How can a small helical protein cover a surface where leucines and a phenylalanine lie among arginines and other charged groups? That is the problem posed by this site on UPF0310 protein A7A09_003255 from Paracoccus.

Target sequence: MSAKTQSSSDTVAEQPVPAQAQAETRNWIAVVPRDHALENIGGDFAMLEHGKLGPLLRLTPGDWLIYYSPRSLQSGGEVLKAFTAIGTVRDAEPYQIRMDGGAMGFRRDINWLSATEIQLADLTQKLDFTRGSWGMLARRGLFEITDADRRVIRAAMTGG

Starting minibinder, 63 residues: SEEEERKRQIAEALRILPMAPPEFAKKLAKEAPSLSLKEVGEKIDQAAKDQGETFKKLEELAQ

A model of the two together, with the target as the first chain:
Amino acid sequence: MSAKTQSSSDTVAEQPVPAQAQAETRNWIAVVPRDHALENIGGDFAMLEHGKLGPLLRLTPGDWLIYYSPRSLQSGGEVLKAFTAIGTVRDAEPYQIRMDGGAMGFRRDINWLSATEIQLADLTQKLDFTRGSWGMLARRGLFEITDADRRVIRAAMTGG
Amino acid sequence: SEEEERKRQIAEALRILPMAPPEFAKKLAKEAPSLSLKEVGEKIDQAAKDQGETFKKLEELAQ
């Protein structure tokens, strides 16, 4: 019988995130060009699939969001194949914005970490999601990864 | 669960899209049990597009 039973209760009752809440947090990769990632970092938001609401609703507060950038620009540019951003979904709902030309788009606020880009090739042997047909995942634009893979990417992007 | 996730996404969409037609919510609730999460997301995105077009038309009529 462990004295930590009361410690676990106190942790759940206090403001640190309890283990059950962490087990419900998910980890996402979104595929965006680098220029999009930099814009989103600068504004503390995510915009996905050219401003769609649906993808943002799949996220919940506290989830991890990682940007992977195959290229520097949406069209043209240079091949990059790097993780370009990492952060957590802020406790706020998606919100509508007015885009140039009158079209409406949606954003969701993100707490982006101070991070450096890391080439996918540098992490491939440590990542589970790259072992299968992950090219099909990349074409989805937004897909879920494991906690283990998120930890590998975070460590590489934020240093030790 | 997938069912709970579907219900959550629909409820959030209805809060975020206040000008969605009343028929949208009723129709989506009826169809949702037969839709995948992807299909629910597509319906939500169509409603967002329709709302944006409505706002644009109202702004044109105002000025």
């Amino acid at each position: 019988m462990s004295a930590k039973t009361q410690s676990s209760s106190d942790t759940v009752a206090e403001q640190p995130v309890p283990a059950q809440a962490q087990a419900e947090t998910r980890n996402w990769i979104a595929v965006v060009p680098r220029d999009h990632a930099l814009e989103n970092i600068g504004g503390d938001f995510a915009m996905l699939e050219h401003g769609k609401l649906g993808p943002l609703l799949r996220l919940t507060p506290g989830d991890w969001l990682i940007y992977y950038s195959p290229r520097s620009l949406q069209s043209g540019g240079e091949v990059l194949k790097a993780f370009t951003a990492i952060g957590t979904v802020r406790d706020a709902e998606p919100y509508q914005i007015r885009m140039d030309g009158g079209a409406m788009g949606f954003r969701r606020d993100i707490n982006w970490l101070s991070a450096t880009e890391i080439q996918l090739a540098d992490l491939t042997q440590k990542l589970d999601f790259t072992r299968g047909s992950w090219g099909m995942l990349a074409r989805r634009g937004l897909f879920e990864i494991t906690d283990a893979d998120r930890r590998v990417i975070r460590a590489a992007m934020t240093g030790g | 669960s997938e069912e709970e996730e579907r219900k959550r996404q629909i409820a959030e969409a209805l809060r975020i899209l206040p000008m969605a037609p009343p028929e949208f919510a009723k129709k989506l609730a009826k169809e949702a049990p037969s839709l995948s999460l992807k299909e629910v997301g597509e319906k939500i995105d169509q409603a967002a597009k329709d709302q944006g077009e409505t706002f644009k038309k109202l702004e044109e009529l105002a000025q």

All structures and substitution effects here come from computational prediction, with nothing measured. Each mutant is built on and compared with the reference, the best design so far. Residues belong to the binder unless labelled as the target's.

## Mutant 1

Q: A13 grazes target L57, and A29 has no stable contact. D45, in helix 3, lies against target K52 and hydrogen-bonds to the backbone of target L53 and G54. What does A13->L + A29->R + D45->R do?

A: Predicted binding is reduced, and no reliable pose emerges. Losing the aspartate's hydrogen bonds is a plausible cause, but the three effects cannot be separated.

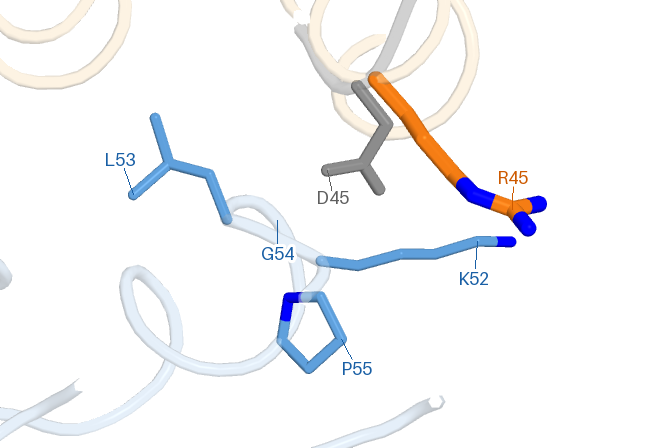
D45->R overlaid on the reference pose near target K52, L53 and G54, with the old side chain gray, the new orange and target residues blue. In every panel, a dashed line is a polar contact in that particular model; the discussion ignores those that don't recur across predictions.

## Mutant 2

Q: Q51, in helix 3, just reaches target Q96. What follows from Q51->N?

A: Predicted affinity falls, and the binder's placement becomes uncertain. Asparagine keeps the amide but is one carbon shorter, suggesting that reach matters.

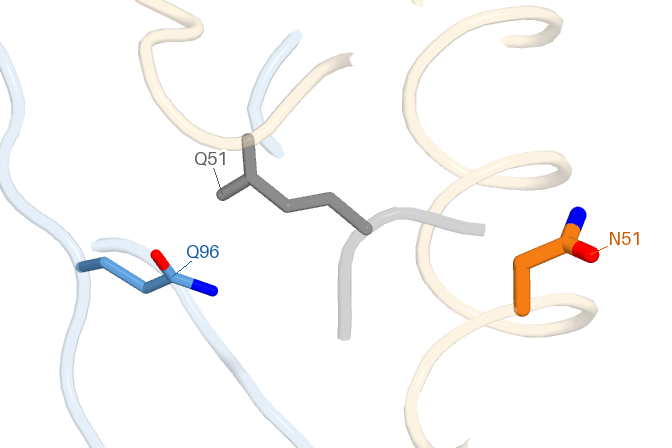
Q51->N overlaid on the reference pose beside target Q96.

## Mutant 3

Q: D45->E keeps the carboxylate that bonds to the target backbone at L53 and G54. How does it fare?

A: Predicted binding is reduced, with no dependable pose. Backbone groups have little freedom to adjust, so the extra carbon probably misplaces the carboxylate.

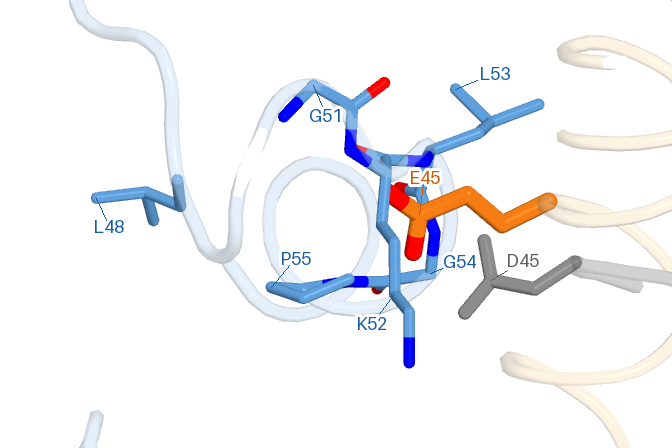
D45->E overlaid on the reference pose near target K52, L53 and G54.

## Mutant 4

Q: Q9, in helix 1, rests against target L57 and R58. What happens with Q9->M?

A: Predicted affinity rises sharply, and this becomes the reference. Methionine meets the same residues, and its nonpolar chain likely suits leucine and arginine's hydrocarbon stem better than an amide does. Elsewhere, K38 now touches target R58, and E12 sits near target E93.

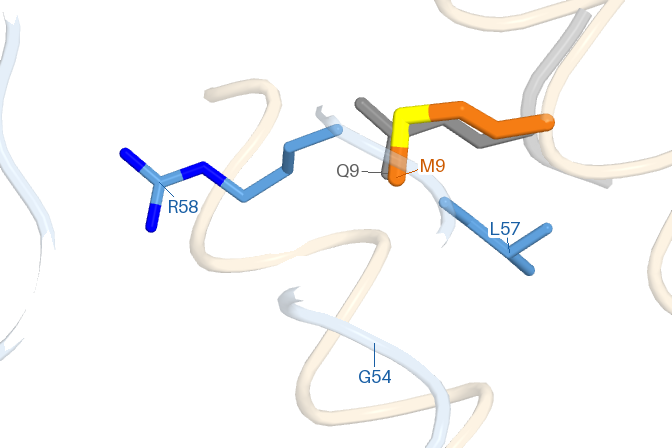
Q9->M with target G54, L57 and R58.

## Mutant 5

Q: E12, in helix 1, leans on target L57 near the similarly charged target E93. What does the reversal E12->R bring?

A: Predicted binding is greatly reduced. Arginine touches both residues but approaches positive target R108, while R8 loses its hydrogen bond to the target L57 backbone and its contact with target T60. Repulsion and a disturbed R8 may both contribute.

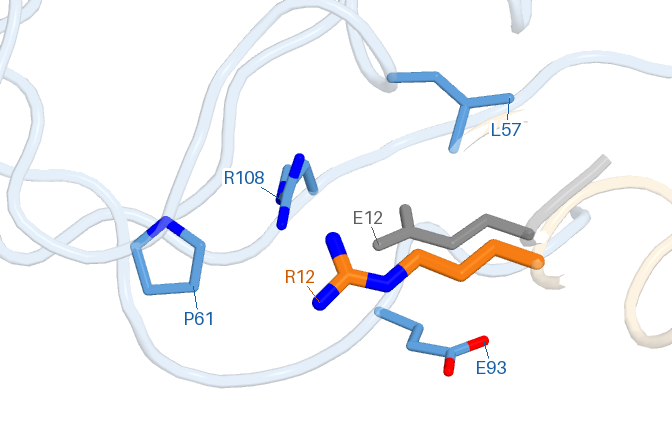
E12->R with target L57, E93 and R108.

## Mutant 6

Q: I44, in helix 3, sits against target L53 and L57. What is the effect of I44->F?

A: Predicted affinity falls. The ring keeps only target L57, suggesting a poorer fit. New contacts elsewhere, E12 with target P94 and R108 and A13 with target L57, apparently fail to compensate.

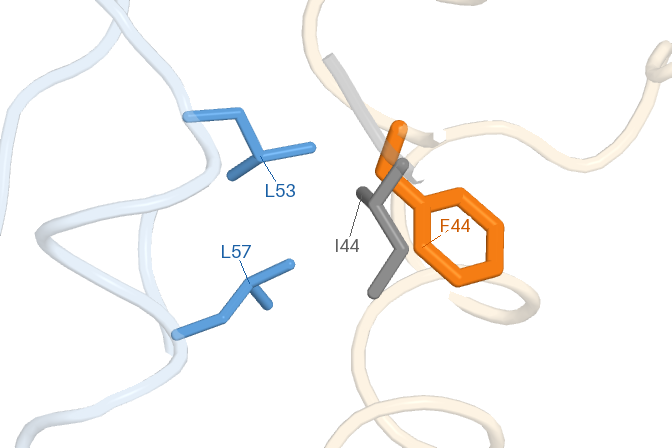
I44->F with target L53 and L57.

## Mutant 7

Q: I44->M offers those two target leucines a flexible, unbranched chain. What results?

A: Predicted affinity falls steeply. Contact with target L53 is again lost while target L57 is retained. Both replacements are hydrophobic, so isoleucine's branched shape is probably what engages the pair.

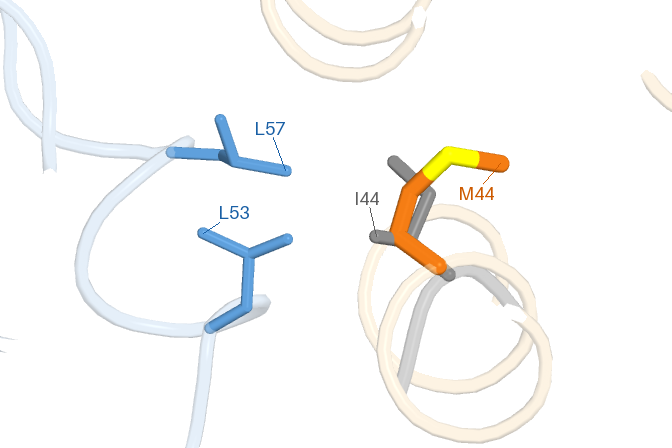
I44->M with target L53 and L57.

## Mutant 8

Q: D45->Q puts a neutral amide where aspartate meets target K52 and the adjoining backbone. How does the prediction respond?

A: Predicted binding is much reduced, and the pose is unresolved. Glutamine has glutamate's extra length and also lacks the charge, both likely drawbacks beside backbone NH groups and a lysine.

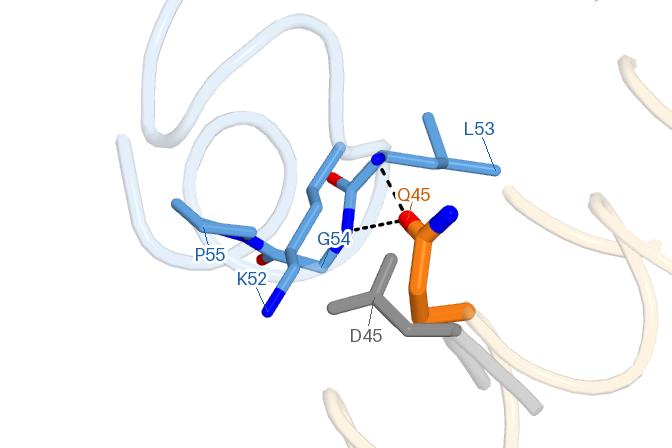
D45->Q with target K52, L53, G54 and P55.

## Mutant 9

Q: E12->D shortens the acid lying on target L57 near target E93. Does it matter?

A: Predicted binding is essentially unchanged, and the reference keeps E12. Aspartate leaves target L57 but stays near target E93, so that packing seems to contribute little.

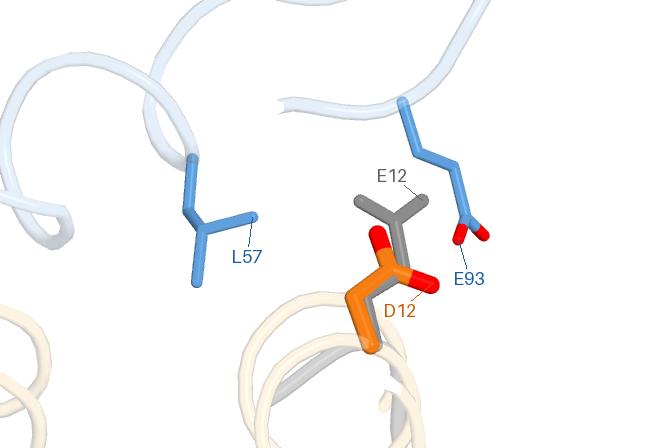
E12->D with target L57 and E93.

## Mutant 10

Q: E5 touches target R26, D45 bonds to the target backbone, and E59 forms a salt bridge with target R98. What comes of E5->K + D45->E + E59->W?

A: Predicted affinity falls a long way, leaving no trustworthy pose. D45->E is unfavorable alone, and removing two acids that face arginines may add to the cost.

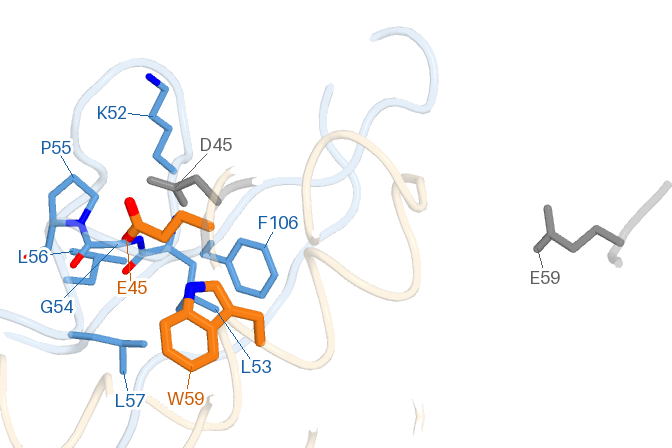
D45->E + E59->W overlaid on the reference pose, with target residues including K52, L53 and F106.

## Mutant 11

Q: L14, in helix 1, has no lasting target contact. In helix 3, L37 brushes target R26 and R58, and K38 lies against target R58. What does L14->S + L37->P + K38->E do?

A: Predicted binding is improved, and all three substitutions carry forward. S14 stays out of steady contact, P37 rests on target R58, and salt bridges join E38 to target R140 and E5 to target R58. Trading a lysine for an acid plausibly suits these arginines, though no substitution can be credited individually.

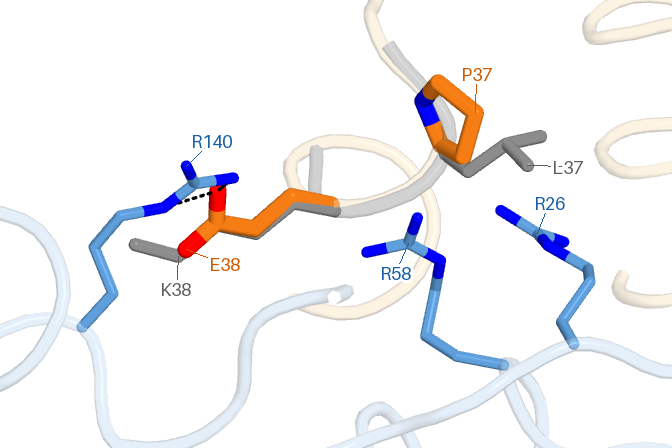
L37->P + K38->E with target R26, R58 and R140.

## Mutant 12

Q: Loop residue M19 has no regular partner, G41 skims target G54, and D45 bonds to the target backbone there. How does M19->R + G41->A + D45->R compare?

A: Predicted binding is strongly reduced, and the binder cannot be placed reliably. Arginine at 45 would forfeit the hydrogen bonds and face target K52, although crowding by A41 or an effect of R19 is also possible.

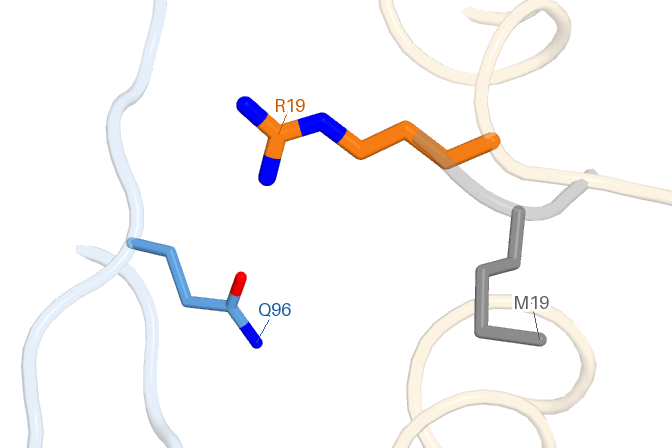
M19->R overlaid on the reference pose near target Q96.

## Mutant 13

Q: L17, in the loop after helix 1, nestles against target L53 and F106. What happens with L17->E?

A: There is a large fall in predicted affinity, with no clear pose. The likely reason is the cost of stripping water from a carboxylate beside two nonpolar side chains.

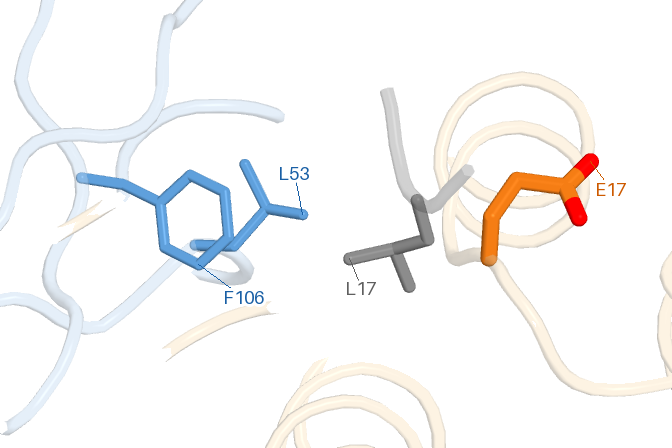
L17->E overlaid on the reference pose with target L53 and F106.

## Mutant 14

Q: E5, in helix 1, now forms salt bridges with target R26 and R58. What follows from E5->Q?

A: Predicted binding is about the same, so E5 stays. Glutamine hydrogen-bonds to the target R58 backbone, R8 gains a hydrogen bond to target T60, and E38 replaces P37 against target R58. These contacts may offset the lost bridges.

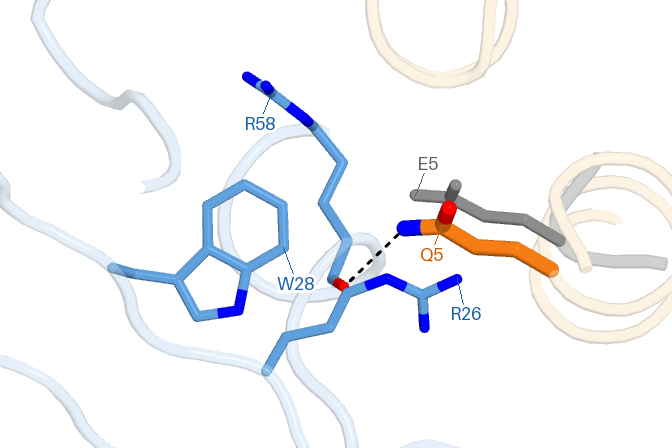
E5->Q with target R26, W28 and R58.

## Mutant 15

Q: F55, in helix 3, makes no consistent contact with the target. What is the effect of F55->I?

A: Predicted affinity rises, making this the reference. Isoleucine only grazes target Q96, so the contacts do not explain the gain.

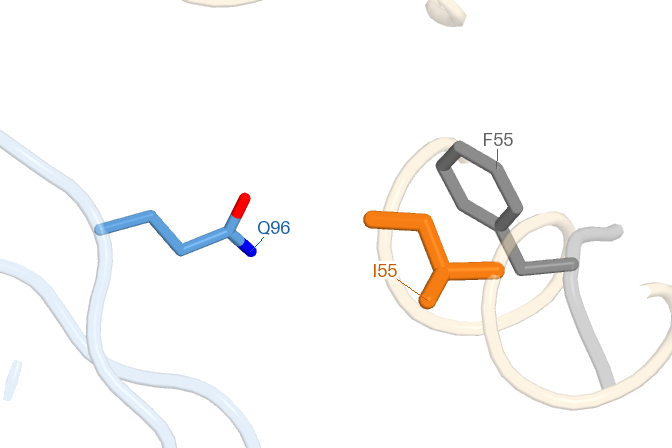
F55->I with target Q96.

## Mutant 16

Q: E5->D shortens the acid that pairs with target R26 and R58. What results?

A: Predicted binding is effectively unchanged, and the reference stands. Aspartate bridges only to target R26, while E38 takes over from P37 against target R58. The second bridge seems dispensable.

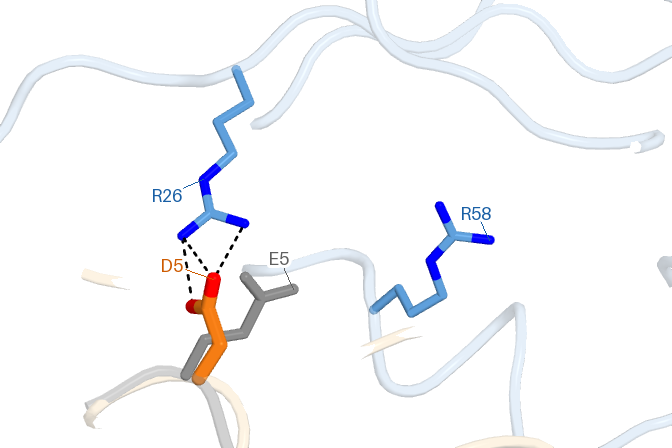
E5->D with target R26 and R58.

## Mutant 17

Q: In the current reference, Q51 hydrogen-bonds to target Q96. How does Q51->S fare?

A: Predicted binding is reduced. Serine loses that bond and merely brushes target M104, and P37 loses contact with target R58. As with asparagine, the side chain is probably too short.

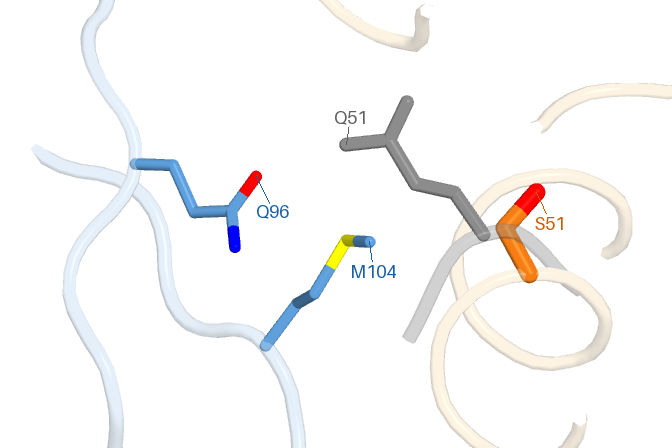
Q51->S with target Q96 and M104.

## What this target wants

The best design is mutant 15, which carries Q9->M + L14->S + L37->P + K38->E + F55->I. Its predicted binding is greatly improved over the start, and its interface is modelled with confidence.

Final sequence: SEEEERKRMIAEASRILPMAPPEFAKKLAKEAPSLSPEEVGEKIDQAAKDQGETIKKLEELAQ

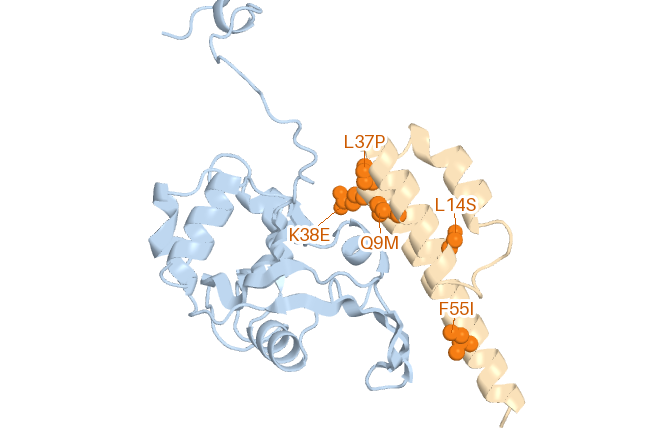
The final complex, with the target pale blue, the binder pale orange and side chains that differ from the start as orange spheres.

The predictions favor a closely fitted nonpolar core over target L53, L57 and F106: methionine at 9, leucine at 17 and isoleucine at 44, accompanied by I16 and A48. Around it they favor polar groups of particular lengths, with aspartate at 45 for the target backbone and glutamine at 51 for target Q96.

At the rim, acids at 5, 38 and 59 meet target arginines, R8 bonds to the target L57 backbone, and R15 pairs with target E93. Position 5 also accepts glutamine or aspartate, and 12 accepts aspartate. S14, P37 and E38 are favored as a group, and I55 for reasons that remain unclear.

The predictions disfavor replacing D45, even with glutamate, as well as an acid at 17, arginine at 12, phenylalanine or methionine at 44, and a shorter side chain at 51.